Design review of a minibinder against a Mesorhizobium aminotransferase

The target is a pyridoxal phosphate-dependent enzyme with the class III aminotransferase fold, from Mesorhizobium, and the sequence shown may be a single domain of it. The site spans a helix and neighboring strands and loops, mixing hydrophobic and charged side chains.

Target sequence: IISDKIYQCVADEAHKVGVFGHGFTYSGHPVTAAVAAEAIRIFREIDLVSQARRLGEYLHAALADALSDHTLVGEVRGRGFIAGIQIVEDRAARRAFAPELRIGTDVERRCREHGVMIRNMGDVLAICPPYVITPNEIDAMVDGIRAALDETAAAHARTGQST

Starting binder, 91 residues: SLLDLFYELDAAETQDEVIDVATEIHEYIADRRGFEVEEVEYEELPGGKYSITLKAVPVDPNKYPNYSLYIESPVQGKHIIEFSSRLENNN

Here is the predicted structure of the unmutated complex.
């Protein structure tokens, strides 16, 4: 099931040169494929899988580092290269935004304004970066998500109408 | 830095060292967010996993008054399987 969502994320994402660079540095694997004509290719594939697993763990730690105290973030969950950010109106009350506000769409737009291409699924932001993302790119991505959420929180605090 | 801690995690040689570094990662996250660690609990889970649960309170009492931050992850071998975090009202 996670792999189906990974396919959808990758297939649906139009990747800019921005923070991710992802869909198309994905073809950077041809360099390793050109090397991997022999038994050494099998060894490199095993090592590549281990590196991807560690990098996914870094992603989740970086999200927790950036978002764990944010009032609009009810929960950050995920595994491997998939993460979800549950958006809530009031974290303490565990109260969702009114559906007509389409808060996930607003946050997604603000993420794009910060160079971060992620997809909302209702009030959940889905994060599905490329395997070739670097720790520095992960850091930049989570900073952009935090900035988008800060702007969203400020916009709602000024209106006060959805509390 | 968080990246440095992950390098330490890679260098860990025993399960105790892994748990110590993973605990440091939880503490790092809480500290950077302005929370003081109040409690860290460890629980062995089925399948040789280990759960680390950190509870922290705001250093600044005006930030999230009456709330605690919880950060939890299961660990297996050298792998931190999932991070979850929540902010809970103490009232």
């Amino acid at each position: 099931i996670i792999s189906d969502k990974i396919y959808q994320c990758v297939a649906d994402e139009a990747h800019k040169v921005g923070v991710f660079g992802h869909g198309f540095t994905y073809s950077g694997h041809p360099v390793t494929a050109a090397v991997a004509a022999e038994a050494i290719r099998i060894f490199r594939e095993i090592d590549l899988v281990s590196q991807a697993r560690r990098l996914g763990e870094y992603l989740h730690a970086a999200l927790a580092d950036a978002l764990s105290d944010h009032t609009l973030v009810g929960e950050v969950r995920g595994r491997g290269f998939i993460a979800g950010i549950q958006i809530v109106e009031d974290r303490a009350a565990r109260r969702a935004f009114a559906p007509e506000l389409r808060i996930g769409t607003d946050v997604e737009r603000r993420c794009r304004e910060h160079g971060v291409m992620i997809r909302n699924m209702g009030d959940v932001l889905a994060i599905c970066p490329p395997y070739v993302i670097t720790p520095n790119e992960i850091d930049a991505m989570v900073d952009g998500i935090r900035a988008a959420l800060d702007e969203t929180a400020a916009a709602h605090a000024r209106t006060g109408q959805s509390t | 830095s968080l990246l440095d801690l992950f390098y330490e995690l890679d260098a860990a040689e025993t399960q105790d060292e892994v748990i110590d570094v993973a605990t440091e990662i939880h503490e790092y996250i809480a500290d950077r967010r302005g929370f003081e660690v109040e409690e860290v609990e460890y629980e062995e889970l089925p399948g040789g996993k280990y759960s680390i649960t950190l509870k922290a309170v705001p250093v600044d009492p005006n930030k999230y008054p009456n709330y605690s931050l919880y950060i939890e992850s299961p660990v297996q071998g050298k792998h931190i399987i999932e991070f979850s975090s929540r902010l809970e009202n103490n009232n």

All structures and outcomes here are computed rather than measured, with each effect coming from a comparison of predicted interfaces.

At the start, the binder's first helix lies against the target from Arg54 to Ala62, and its second helix meets target Ala64, Asp65 and Asp69. Its fourth strand runs alongside, reaching from target Arg53 to Arg91.

1. The first trial changes histidine 79 to asparagine and serine 85 to glutamate, and the predicted effect relative to the starting design is negative. Both sit in the fourth strand, where His79 rests against and hydrogen-bonds to target Arg53 and Glu57, while Ser85 only grazes the target around Ser68 and Val76. The variant cannot be placed reliably on the target, and the two changes cannot be judged separately.

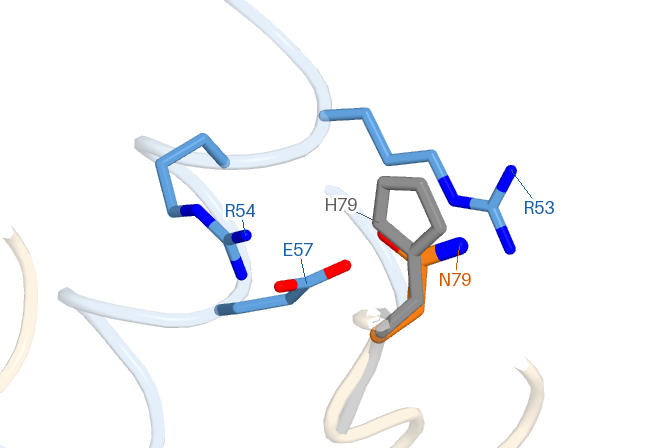
Histidine 79 to asparagine, overlaid on the earlier pose, with the old side chain gray, the new one orange and target Arg53, Arg54 and Glu57 blue. Throughout, dashed lines are the polar contacts of just the one model drawn; some don't hold up in repeat predictions, and the text doesn't count them.

2. Changing arginine 33 to glutamine and glutamate 88 to methionine has a negative predicted effect. Arg33, in the second helix, forms a salt bridge with target Asp69 and a hydrogen bond to the backbone of target Asp65. Glu88, in the fourth strand, merely brushes target Arg94. Losing the salt bridge is a plausible cause, but the changes come together and the variant's placement is uncertain.

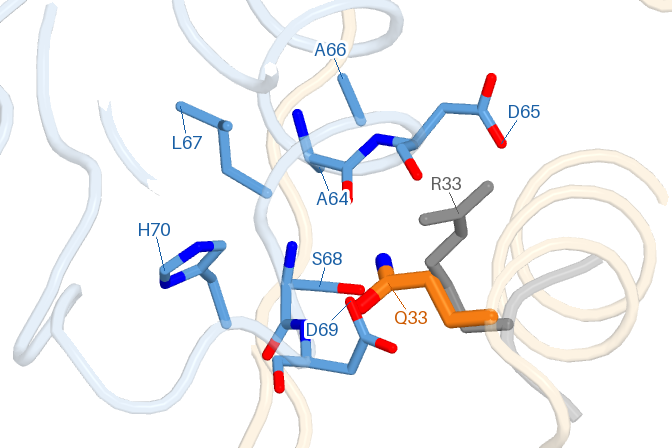
Arginine 33 to glutamine, overlaid on the earlier pose near target Asp65 and Asp69.

3. This trial changes valine 18 to alanine and aspartate 31 to glutamate. The predicted effect is positive, making this the best design so far. Both lie in the second helix, and neither keeps a consistent contact with the target before or after. Elsewhere, binder Tyr67 gains a hydrogen bond to the backbone of target Ala92, and binder Glu82 gains a salt bridge with target Arg79. The binder may settle differently, but the contacts do not show how either change would cause that.

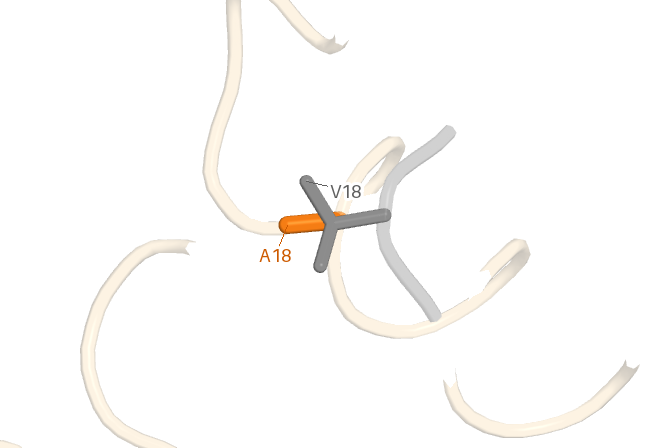
Valine 18 to alanine, with no target residue near enough to draw.

4. For aspartate 10 to phenylalanine, the predicted effect is strongly negative. Asp10, in the first helix, forms a salt bridge with target Arg54. A bulky, neutral ring cannot supply that opposite charge, which may be why no dependable arrangement of the complex emerges.

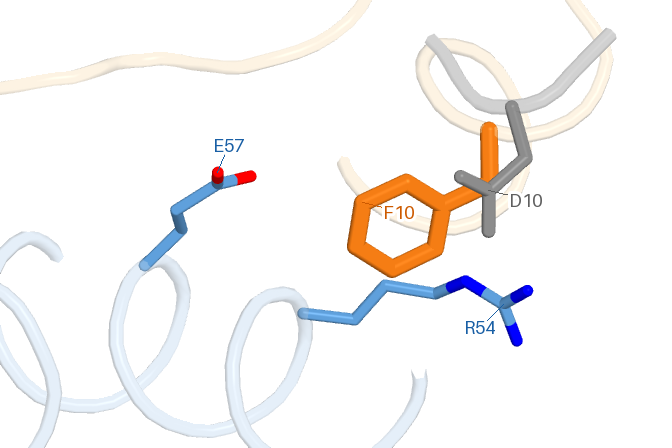
Aspartate 10 to phenylalanine, with target Arg54 and Glu57.

5. Changing phenylalanine 6 to leucine gives a strongly negative predicted effect. From the first helix, Phe6 lies against target Arg54, Glu57, Tyr58 and Ala61, whereas the variant has no reliable position. Leucine is also hydrophobic, so the size and flat shape of the ring probably matter here.

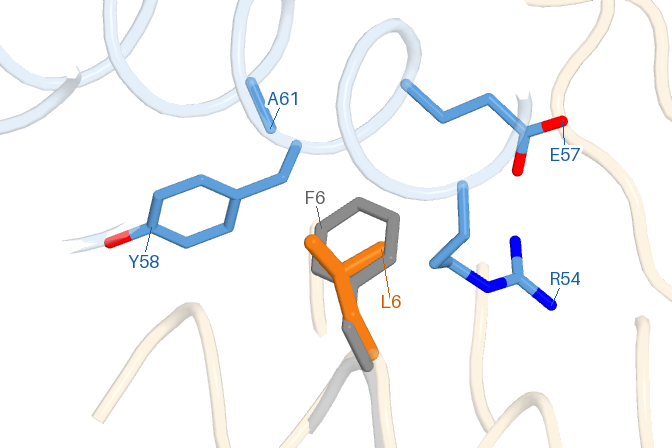
Phenylalanine 6 to leucine, overlaid on the earlier pose beside target Arg54, Glu57, Tyr58 and Ala61.

6. Histidine 79 to asparagine is now paired with asparagine 89 to glutamate, and the predicted effect is strongly negative. Beforehand, His79 hydrogen-bonds to target Arg53 and Glu57, and Asn89, farther along the same strand, touches target Ala92. Afterward, the placement is uncertain. Together with trial 1, this suggests that asparagine replaces the histidine ring poorly, although neither trial isolates it.

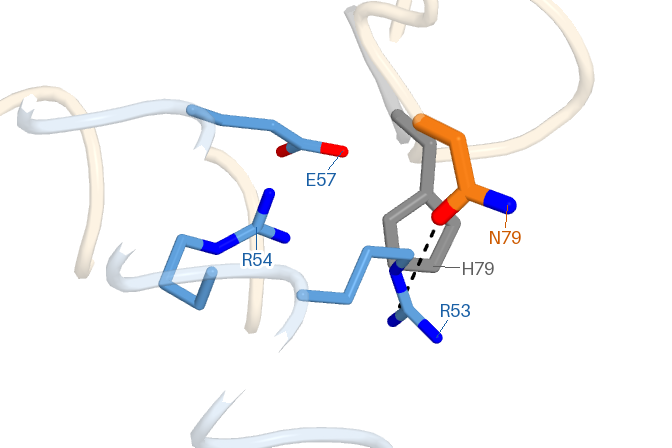
Histidine 79 to asparagine, with target Arg53, Arg54 and Glu57.

7. The predicted effect of changing leucine 9 to arginine is positive, and the change is carried forward. Leu9, in the first helix, leans on target Arg54, while Arg9 forms a salt bridge with target Glu57. Binder Tyr7 also comes to touch target Arg54. The new charge pair seems to outweigh several losses: binder Lys78's backbone hydrogen bond to target Arg54, and the packing of binder Arg33 and His79 against target Asp69 and Glu57, respectively.

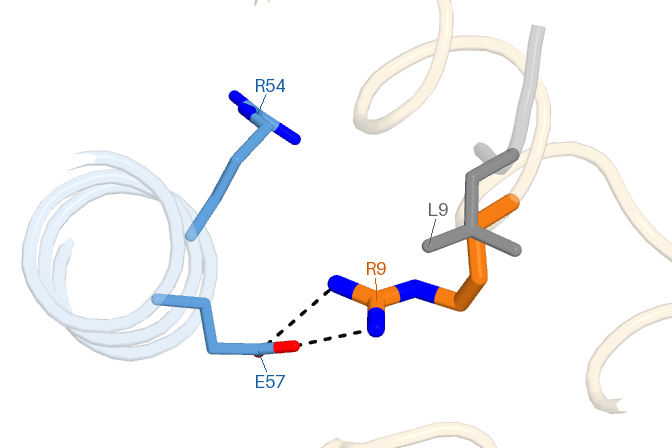
Leucine 9 to arginine, with target Arg54 and Glu57.

8. Serine 85 to tyrosine has a strongly negative predicted effect. In the best design so far, Ser85 hydrogen-bonds to target Ser68 and pairs backbone to backbone with target Val76. The variant cannot be positioned with confidence. A large ring probably does not fit where the two backbones come so close.

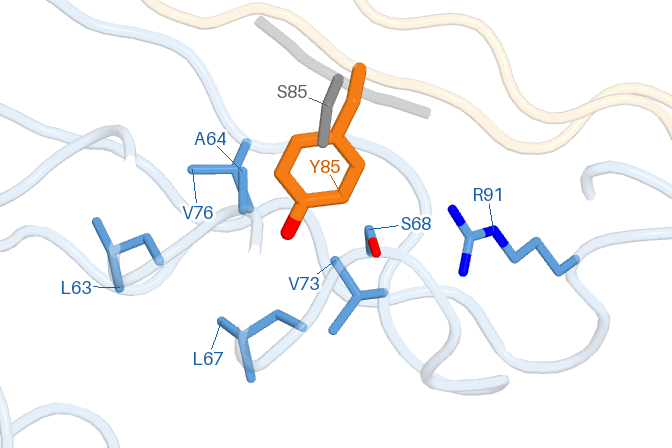
Serine 85 to tyrosine, with target residues including Ala64, Ser68 and Val76.

9. With aspartate 10 changed to leucine, the predicted effect is strongly negative. Leucine cannot keep the salt bridge to target Arg54, and the modelled complex becomes unreliable. Since aromatic and aliphatic replacements fare alike, the missing charge is a likelier cause than shape.

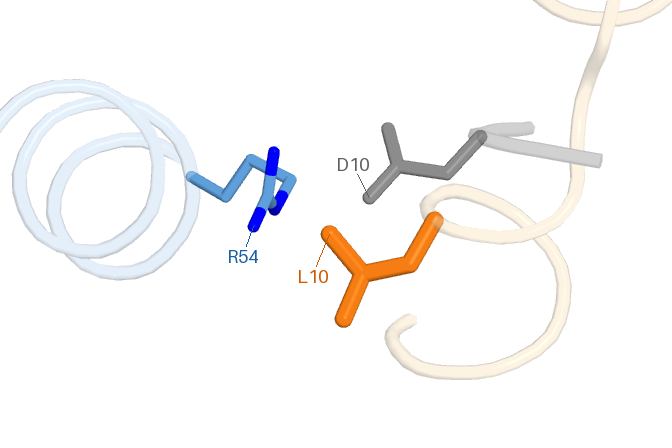
Aspartate 10 to leucine, with target Arg54.

10. Changing arginine 32 to threonine and leucine 87 to phenylalanine yields a negative predicted effect. In the second helix, Arg32 lies against target Asp65 and forms a salt bridge with it, whereas Thr32 offers only a hydrogen bond. In the fourth strand, Leu87 touches target Asp69 and Arg91, and Phe87 retains only the latter contact. Either loss could contribute.

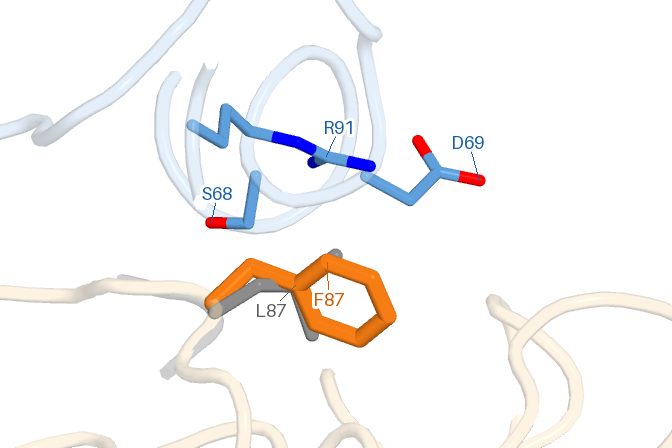
Leucine 87 to phenylalanine, with target Ser68, Asp69 and Arg91.

11. For leucine 87 to alanine, the predicted effect is strongly negative. A methyl group is probably too short to reproduce leucine's contacts with target Asp69 and Arg91, though the variant's position is too uncertain to confirm this.

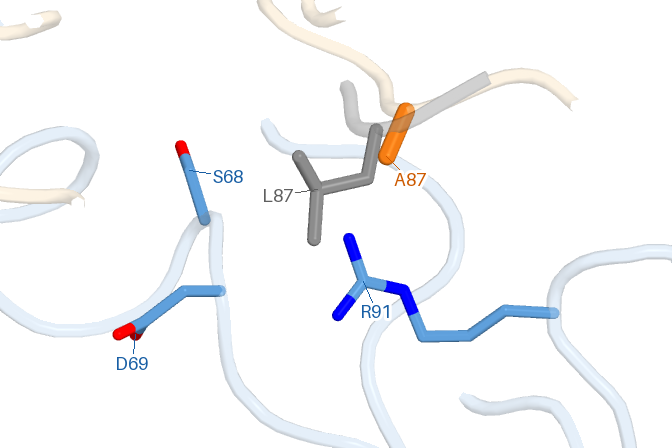
Leucine 87 to alanine, with target Ser68, Asp69 and Arg91.

12. Proline 74 to isoleucine has a positive predicted effect and joins the best design so far. Neither side chain at this third-strand position makes lasting contact with the target. Binder His79 regains its packing against target Glu57, while binder Phe6 and Tyr7 lose theirs against target Arg54. These shifts do not clearly explain the gain. One possibility is a more regular sheet, since isoleucine suits strands and has the backbone amide hydrogen that proline lacks.

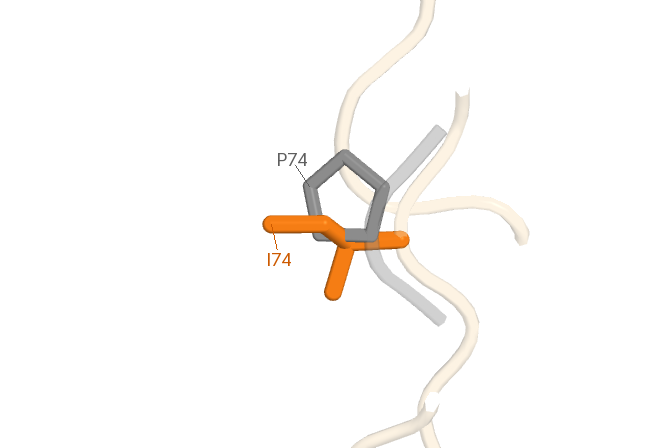
Proline 74 to isoleucine, with no target residue near enough to draw.

13. When isoleucine 80 changes to methionine, the predicted effect is about neutral, and isoleucine stays. Both residues hydrogen-bond to target Glu57 through the fourth strand's backbone, but only isoleucine also nestles against it. The backbone bond may be the more important contact.

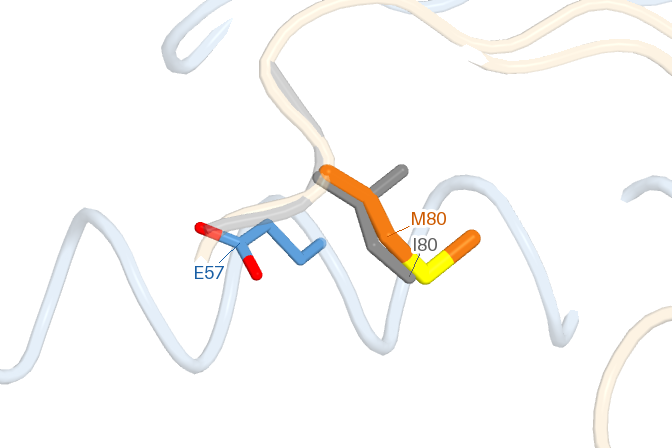
Isoleucine 80 to methionine, with target Glu57.

14. Leucine 87 to phenylalanine, this time alone, has a negative predicted effect. Phe87 keeps the contact with target Arg91 and adds a backbone hydrogen bond to target Arg94, so the contacts do not account for the decline. Read with the alanine result, it suggests that leucine's intermediate size and branched shape suit this spot.

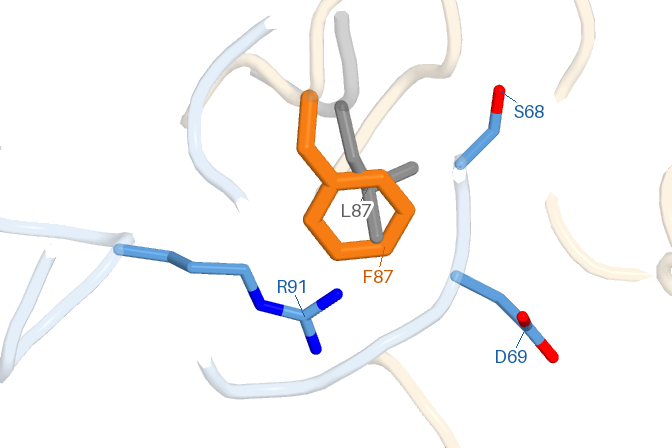
Leucine 87 to phenylalanine, beside target Ser68, Asp69 and Arg91.

15. This trial changes isoleucine 29 to alanine and glutamate 88 to aspartate, with a strongly negative predicted effect. Ile29, in the second helix, covers target Ala61, Ala64 and Asp65, whereas Ala29 hardly reaches Asp65. Binder Phe83 also loses contact with target Ala61. Asp88 turns a glancing contact with target Arg94 into a salt bridge, so lost hydrophobic packing is the likelier cause, although the changes are not tested apart.

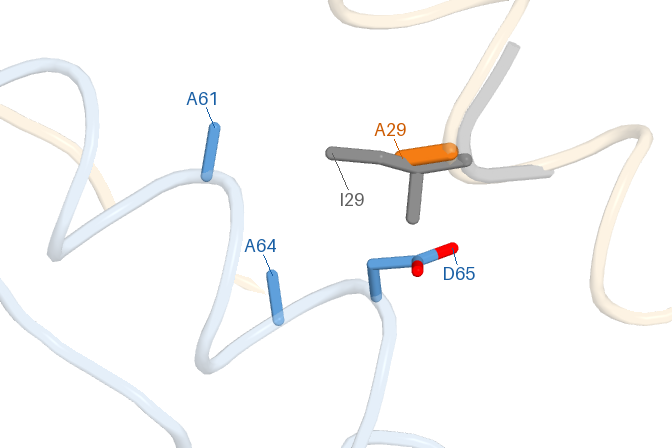
Isoleucine 29 to alanine, with target Ala61, Ala64 and Asp65.

The best design overall comes from trial 12. It carries leucine 9 to arginine, valine 18 to alanine, aspartate 31 to glutamate and proline 74 to isoleucine. Their combined predicted effect relative to the start is strongly positive, and the interface is modelled with confidence.

Final binder: SLLDLFYERDAAETQDEAIDVATEIHEYIAERRGFEVEEVEYEELPGGKYSITLKAVPVDPNKYPNYSLYIESIVQGKHIIEFSSRLENNN

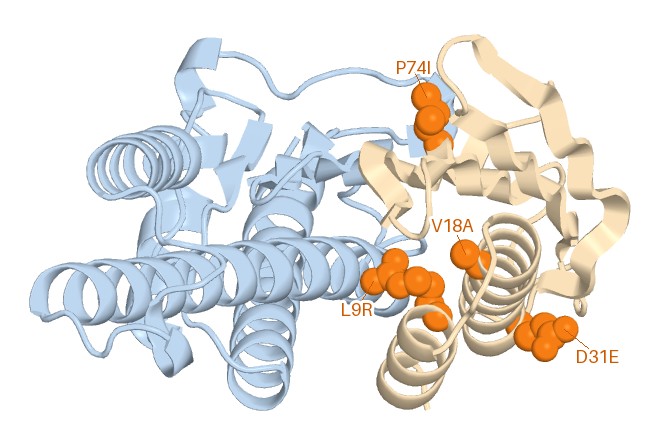
The whole final complex, with the target pale blue, the binder pale orange and the side chains that differ from the start as orange spheres.

The predictions favor a binder that covers the target helix around Tyr58, Ala61 and Ala64 with substantial hydrophobic side chains. These include an aromatic ring at position 6 and probably isoleucine at 29, supported by the binder's untested Leu2, Leu3 and Phe83. Around that patch they favor complementary charges, with binder Arg9, Asp10, Arg32 and Arg33 facing target Glu57, Arg54, Asp65 and Asp69, respectively. Single changes support the first two pairings, while the other two rest on paired changes.

Along the binder's fourth strand, the favored design pairs its backbone with target Val76 and Gly78 and keeps histidine at 79, a small polar serine at 85 and leucine at 87. Away from the interface, isoleucine is preferred to proline at 74. The predictions argue against hydrophobic replacements at binder position 10, shrinking position 6 and probably 29, a bulky ring at 85, and either alanine or phenylalanine at 87.